Interviewer: The site centres on a phenylalanine, one of an adjacent pair, in a DED domain-containing protein from Adineta ricciae. The binder is a nanobody, numbered sequentially along its chain.

The target sequence is: MAAANNNTFRLLLIDIGDRLSMQNRQSLVFFLGDAAPRQILDTIAHDSRSSMNILWDALIERQQIGPNNVNLLISCFQSIGRIDLVKRLKEYTRTPAEPAASFREADD

The starting nanobody is: EVQLVESGGGLVQAGGSLRLSCAASGSISSANVVGWYRQAPGKQRVVVASINKDGRTYYSNSVKGRFTISRDNAKNTVYLQMNSLKPEDTAVYYCWLFFSVNNEYWGQGTQVTVSS

The predicted pose of the binder on its target:
């Protein structure tokens, strides 16, 4: 499970980044405040060629987001009305445990 | 947990003003974002305005310059001042608070009707 999905969070972030307009980038940077280094925020907000991955990497390094914590992103995207991205992030957080937990309890 | 009660909706003529209030039964100071959404009949719920913990605001293009969101953490209340109302603003308006995944709250909604 965890090994098979090590890249799942990173693939989700790449897909989300690809769906952001420059206007979305500017709003996101505004809401992020001090969560990421100012230089990275300025790059994301002003350079359309920049990759969102530099921001994602900075947020992960600063422990602002991670595979088990996407609250900052949900709050930002809900604030700007990207409900589609909020839905994707919430679906990512959904535990897949019901079938697996039942199967584990049956591991006699 | 936190209950949200919206008030201030009603019937108003185009060009008029309304002030919506959303009173929370608990503290809103730790909410990462609070906001207002609206839903017209047969449409999906869409953002109107939001304000985060730091006081940074967002407004949809359709309301920018006409609506103002504010939060009063001491009173655990969120406001939406709506000026220059248009018939297109007719909708049910919902208050929303977000603390974390699985810890967010919506109000029951208040109807705003703008007649021509």
């Amino acid at each position: 499970m965890a090994a098979a999905n090590n890249n799942t969070f990173r693939l989700l972030l790449i897909d989300i980044g690809d769906r952001l307009s420059m206007q979305n980038r500017q709003s996101l940077v505004f809401f992020l405040g001090d969560a990421a280094p100012r230089q990275i925020l300025d790059t994301i907000a002003h350079d359309s060629r920049s990759s969102m991955n530099i921001l994602w990497d900075a947020l992960i390094e600063r422990q602002q987001i991670g595979p088990n914590n996407v609250n900052l992103l949900i709050s930002c995207f809900q604030s700007i009305g990207r409900i589609d991205l909020v839905k994707r992030l919430k679906e990512y957080t959904r535990t897949p445990a019901e079938p697996a937990a039942s199967f584990r309890e049956a591991d006699d | 947990e936190v209950q949200l009660v919206e008030s201030g909706g009603g019937l108003v003529q185009a060009g008029g003003s309304l002030r919506l209030s959303c009173a929370a039964s608990g503290s809103i100071s730790s909410a990462n974002v609070v906001g207002w959404y609206r839903q017209a009949p047969g449409k999906q719920r869409v953002v109107v305005a939001s304000i985060n913990k730091d006081g940074r605001t967002y407004y949809s293009n359709s309301v920018k310059g006409r609506f103002t969101i504010s939060r009063d953490n001491a009173k655990n209340t969120v406001y939406l001042q709506m000026n220059s109302l248009k018939p297109e603003d007719t909708a049910v308006y919902y208050c929303w608070l977000f603390f974390s995944v699985n810890n967010e709250y919506w109000g029951q909604g208040t109807q705003v009707t703008v007649s021509s």

How do they meet?

Designer: That phenylalanine, the target's Phe31, lies against CDR2, while CDR3 and the framework cover the target helix around Ser75 and Gln78. All structures and changes in binding here are computed, with no measurement to confirm them.

Interviewer: The starting design is our reference. What does Arg56Trp do?

Designer: It scores below the reference. In CDR2, arginine lies against the target's Phe30 and Phe31 and hydrogen-bonds to the Phe30 backbone. Tryptophan leaves no reliable pose, perhaps because a rigid ring cannot reproduce that reach.

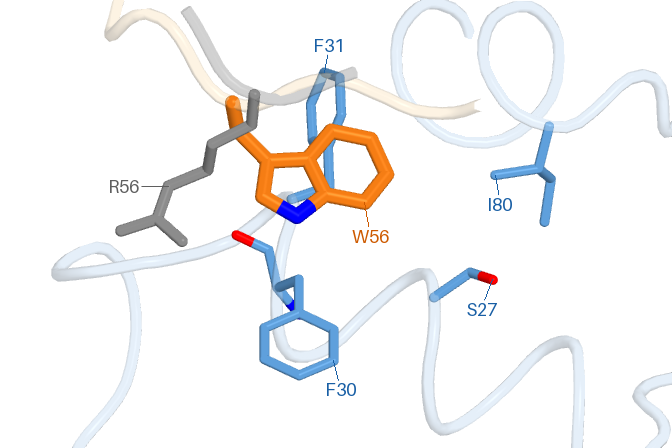
Arg56Trp near target Phe30 and Phe31, with the old side chain gray, the new orange and target residues blue. Here and below, any dashes link polar atoms that lie close in one sampled model; the description keeps to bonds found in a majority of the models.

Interviewer: What about Val34Met?

Designer: The predicted effect is strongly positive, and this becomes the reference. Neither side chain at this CDR1 position keeps contact with the target. The binder's Val101 gains contact with target Thr93, and its Tyr58 loses a backbone hydrogen bond to target Ile80, which hardly explains the gain. Methionine may improve the nanobody's internal packing.

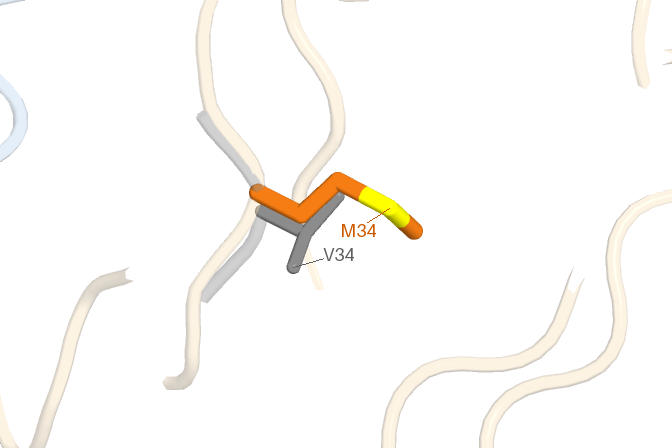
Val34Met, with no target residue close enough to draw.

Interviewer: And Phe98Asn, in CDR3?

Designer: It scores far below the reference. The ring rests on the target's Asn71, Ile74 and Ser75, whereas asparagine makes no lasting contact. The binder's Arg56 also loses its hydrogen bond. A small polar group probably cannot cover this helix face.

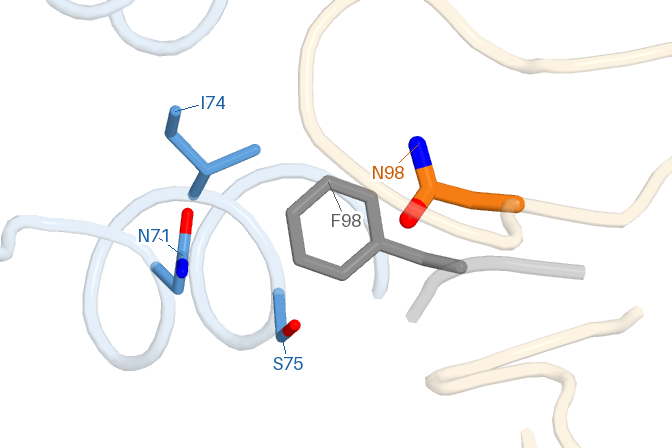
Phe98Asn beside target Asn71, Ile74 and Ser75.

Interviewer: How does Glu104Asp fare?

Designer: It scores level with the reference, which stays. Both acids form a salt bridge from CDR3 to the target's Lys90, so that pairing seems to tolerate a shorter side chain.

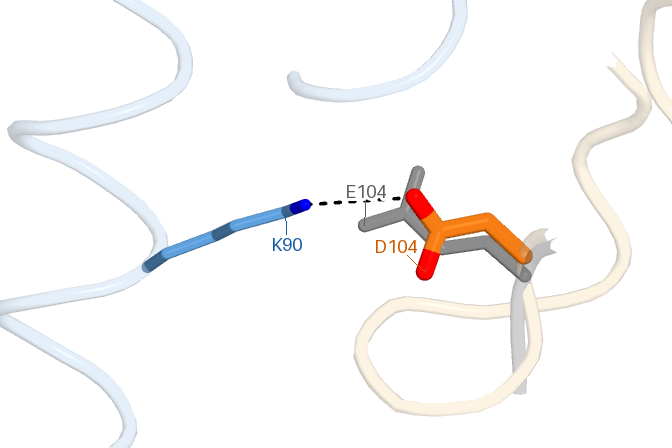
Glu104Asp beside target Lys90.

Interviewer: Does Ser100Gln change anything?

Designer: The predicted effect is neutral, so it is not kept. Serine and glutamine both merely graze the target's Asn71, and the extra length finds no new partner.

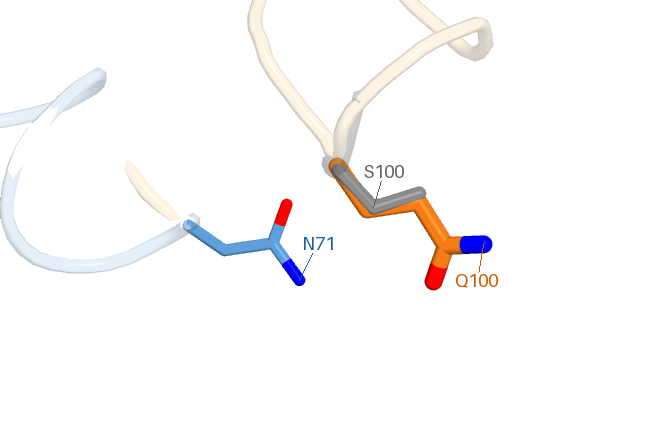
Ser100Gln near target Asn71.

Interviewer: What happens with Tyr58Lys, in CDR2?

Designer: The mutant falls far below the reference. Tyrosine sits among the target's Ser27, Phe31, Ser79 and Ile80, and with lysine no dependable pose emerges. A charge is probably costly against the nonpolar Phe31 and Ile80.

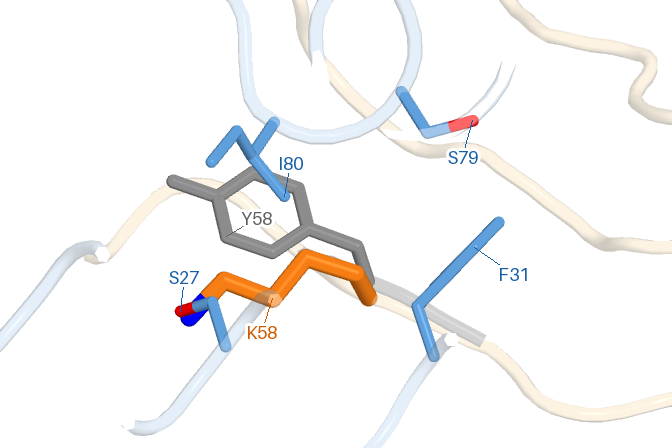
Tyr58Lys laid onto the reference pose, with target Ser27, Phe31, Ser79 and Ile80.

Interviewer: And Tyr58Asp/Trp96Gly/Ser100Thr?

Designer: The predicted effect is strongly negative, and the pose becomes uncertain. Aspartate brings charge to that same patch, while glycine removes the CDR3 ring that lies on the target's Gln78. Either could hurt, but the three edits cannot be separated.

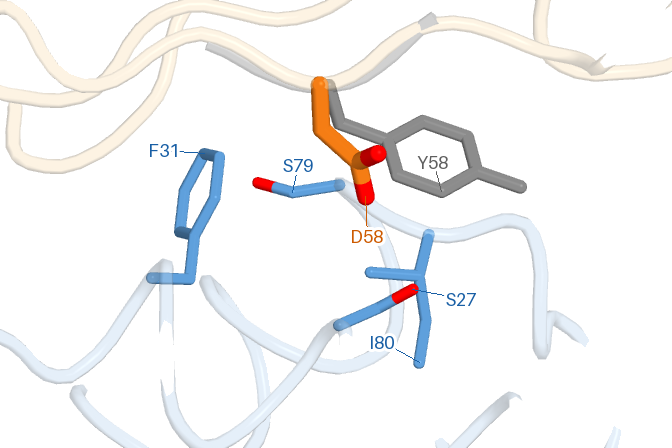
Tyr58Asp laid onto the reference pose, with target Phe31, Ser79 and Ile80.

Interviewer: What of Val33Pro/Ser50Gly/Glu104Pro?

Designer: It scores far below the reference, with no trustworthy pose. Valine touched the target's Phe31 and Ser75, serine hydrogen-bonded to its Ser79 backbone, and glutamate paired with its Lys90. Losing those side chains could matter, as could loop distortion by the prolines, so no single edit takes the blame.

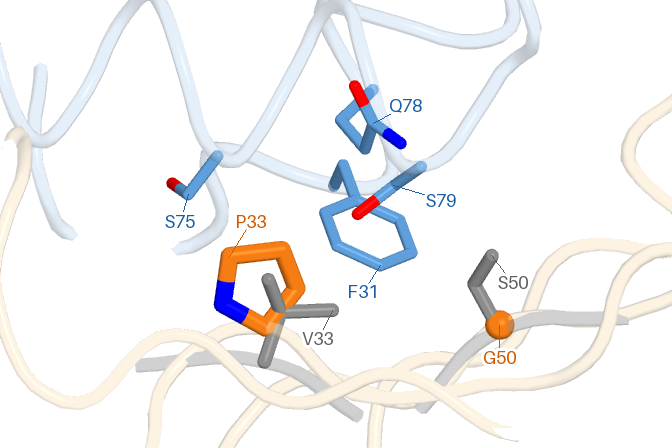
Val33Pro/Ser50Gly laid onto the reference pose, with target Phe31, Ser75, Gln78 and Ser79.

Interviewer: How about Phe98Gln?

Designer: Its predicted effect is large and negative. Glutamine hydrogen-bonds to the target's Ser75 but gives up the ring's packing, and the binder's Val101 loses its backbone hydrogen bond to target Asn71. Together with asparagine, this suggests that a polar amide cannot replace broad nonpolar contact here.

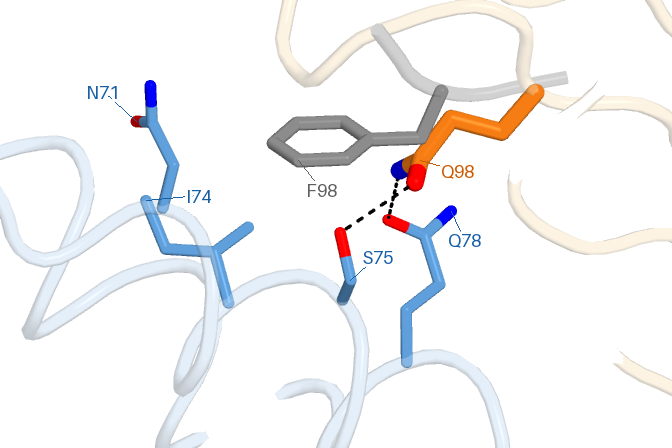
Phe98Gln beside target Asn71, Ile74, Ser75 and Gln78.

Interviewer: And Tyr58Ala/Phe98Tyr/Ser100Tyr?

Designer: That mutant lands far below the reference and has no convincing pose. Alanine removes most of the side chain facing the target's Phe31 and Ile80, while the tyrosines add a hydroxyl and a ring near its Asn71. Lost packing and crowding are both plausible.

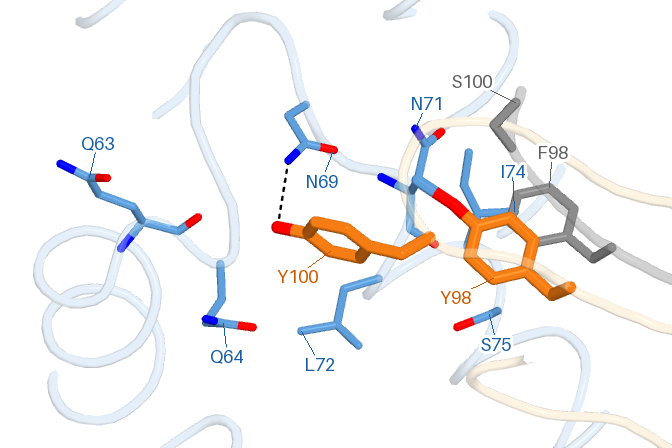
Phe98Tyr/Ser100Tyr near target Asn71, Leu72, Ile74 and Ser75.

Interviewer: What does Asn52Arg do in CDR2?

Designer: The predicted effect is strongly negative. Asparagine both touches the target's Phe31 and hydrogen-bonds to its backbone. Arginine keeps only the touch, so a short polar side chain probably suits the distance better.

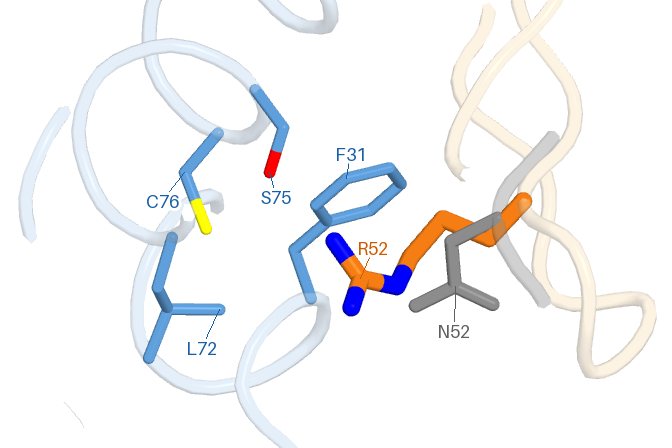
Asn52Arg near target Phe31, Leu72 and Ser75.

Interviewer: What about Asn32Leu/Ser100Asn/Asn102Glu?

Designer: It scores above the reference and replaces it, carrying all three edits forward. In CDR1, Asn32 only brushed the target's Ser75, whereas leucine packs against both Ser75 and Asn71. The binder's position 100 still grazes that asparagine, and 102 has no stable contact. Leucine's added coverage is a plausible cause, but no mutant isolates it.

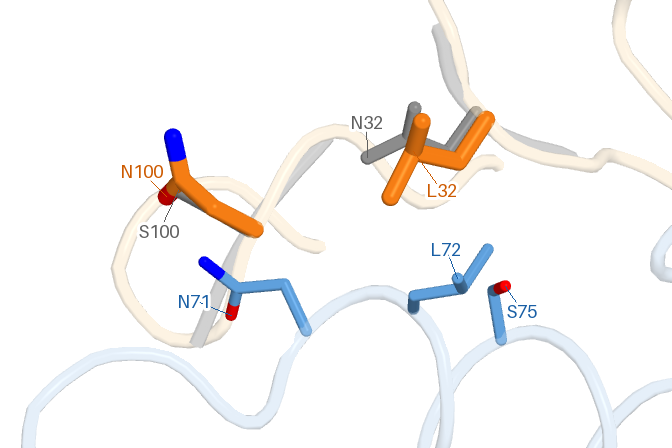
Asn32Leu/Ser100Asn beside target Asn71, Leu72 and Ser75.

Interviewer: And Asn103Asp?

Designer: The score is about the same, and the reference stands. Neither residue at this CDR3 position holds a target contact, so the new charge has no evident partner.

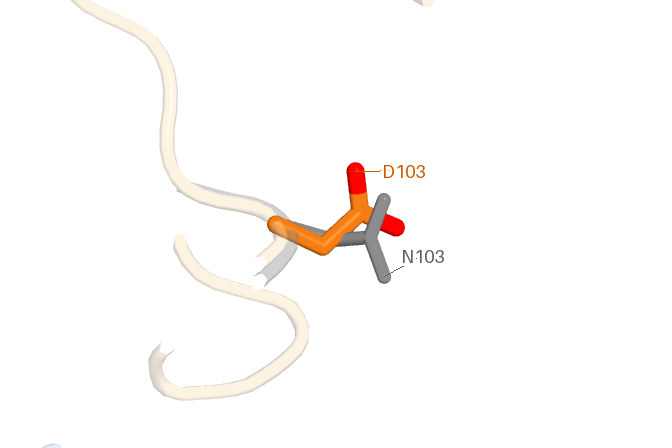
Asn103Asp, with no target residue close enough to draw.

Interviewer: How does Leu32Glu/Asn52Phe/Phe98Tyr do?

Designer: It scores far below the reference, without a reliable pose. Glutamate replaces leucine against the target's Asn71 and Ser75, phenylalanine cannot make asparagine's hydrogen bond to its Phe31, and tyrosine adds a hydroxyl near the helix. Their separate costs are unknown.

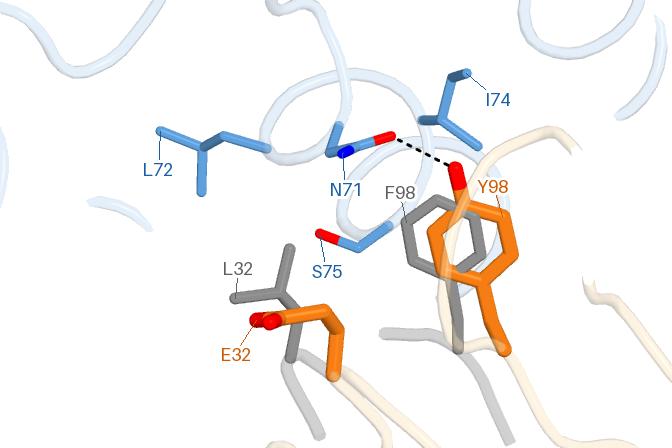
Phe98Tyr/Leu32Glu beside target Asn71, Leu72, Ile74 and Ser75.

Interviewer: What happens with Val33Ala, in CDR1?

Designer: The predicted effect is positive, making this the reference. Valine pressed on the target's Ser75, while alanine only skims Ser75 and Ser79, and the binder's Tyr58 picks up contact with target Ser27. Less bulk may let neighbouring residues settle more comfortably.

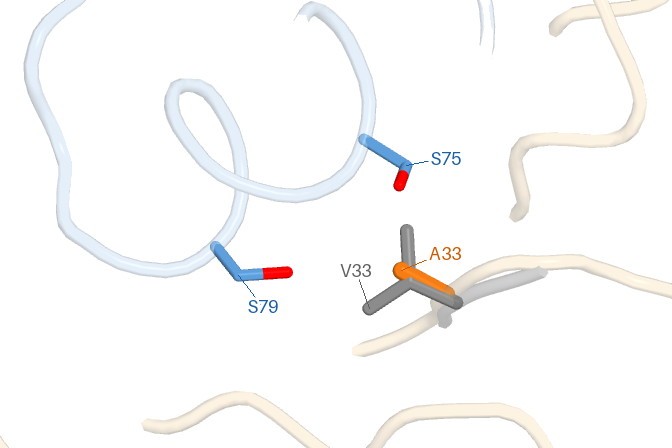
Val33Ala near target Ser75 and Ser79.

Interviewer: And Arg56His/Tyr58Lys/Phe98Ile?

Designer: It scores far below the reference, and the pose shifts. Histidine loses the hydrogen bond to the target's Phe30, lysine keeps only target Ser27, and isoleucine only target Ser75. Tyr58Lys was already damaging alone, so this says little about the other two edits.

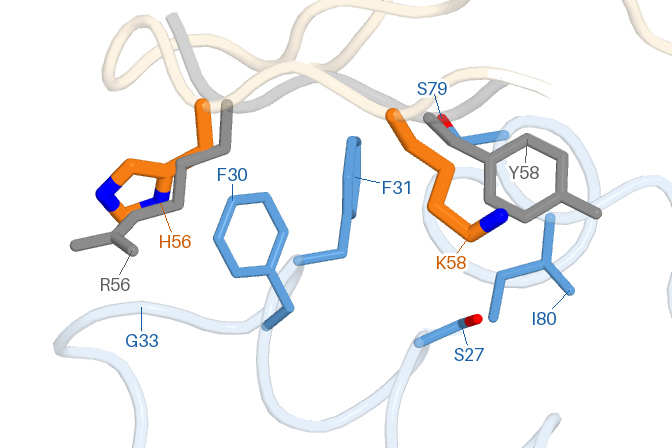
Tyr58Lys/Arg56His near target Ser27, Phe30, Phe31 and Ile80.

Interviewer: What about Ser50Thr, in CDR2?

Designer: The predicted effect is neutral, so serine stays. Threonine's hydroxyl preserves the hydrogen bond to the target's Ser79 backbone. The binder's Tyr37 gains a hydrogen bond to target Gln78, with no clear benefit.

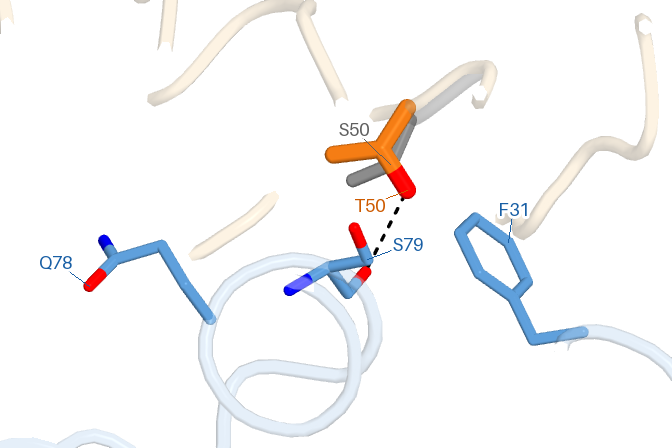
Ser50Thr beside target Phe31, Gln78 and Ser79.

Interviewer: And Tyr58Val?

Designer: It scores level with the reference and is not kept. Valine loses the target's Ser27 and Ser79 but holds its Phe31 and Ile80, while the binder's Asn61 gains a hydrogen bond to target Gln23. Set beside lysine, this suggests that nonpolar contact matters more here than an aromatic ring.

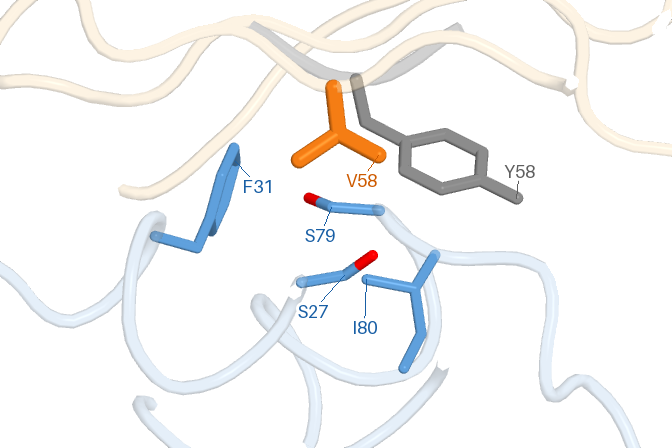
Tyr58Val beside target Ser27, Phe31, Ser79 and Ile80.

Interviewer: Which design comes out best?

Designer: The one carrying Asn32Leu/Val33Ala/Val34Met/Ser100Asn/Asn102Glu. It scores far above the start, and its interface is predicted with confidence.

Its sequence is: EVQLVESGGGLVQAGGSLRLSCAASGSISSALAMGWYRQAPGKQRVVVASINKDGRTYYSNSVKGRFTISRDNAKNTVYLQMNSLKPEDTAVYYCWLFFNVENEYWGQGTQVTVSS

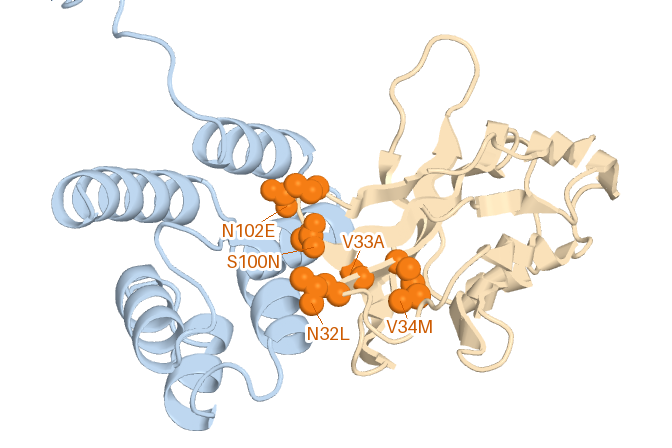
The final complex, with the target pale blue, the binder pale orange and the changed side chains as orange spheres.

Interviewer: So what does this target want from a binder?

Designer: The predictions favor nonpolar cover in two places: phenylalanine at binder position 98 over the target's Asn71, Ile74 and Ser75, and tyrosine or valine at 58 against its Phe31 and Ile80. They favor the binder's Asn52 and Arg56, which hydrogen-bond to the backbone at that phenylalanine pair. Serine or threonine at 50 serves target Ser79, and either acid at 104 serves target Lys90. The binder's Tyr37 and Trp96 cover target Gln78, though neither is tested alone.

In CDR1 they favor a small residue at 33, methionine at 34 and, less certainly, leucine at 32. They disfavor polar amides at 98, lysine at 58, arginine at 52 and tryptophan at 56.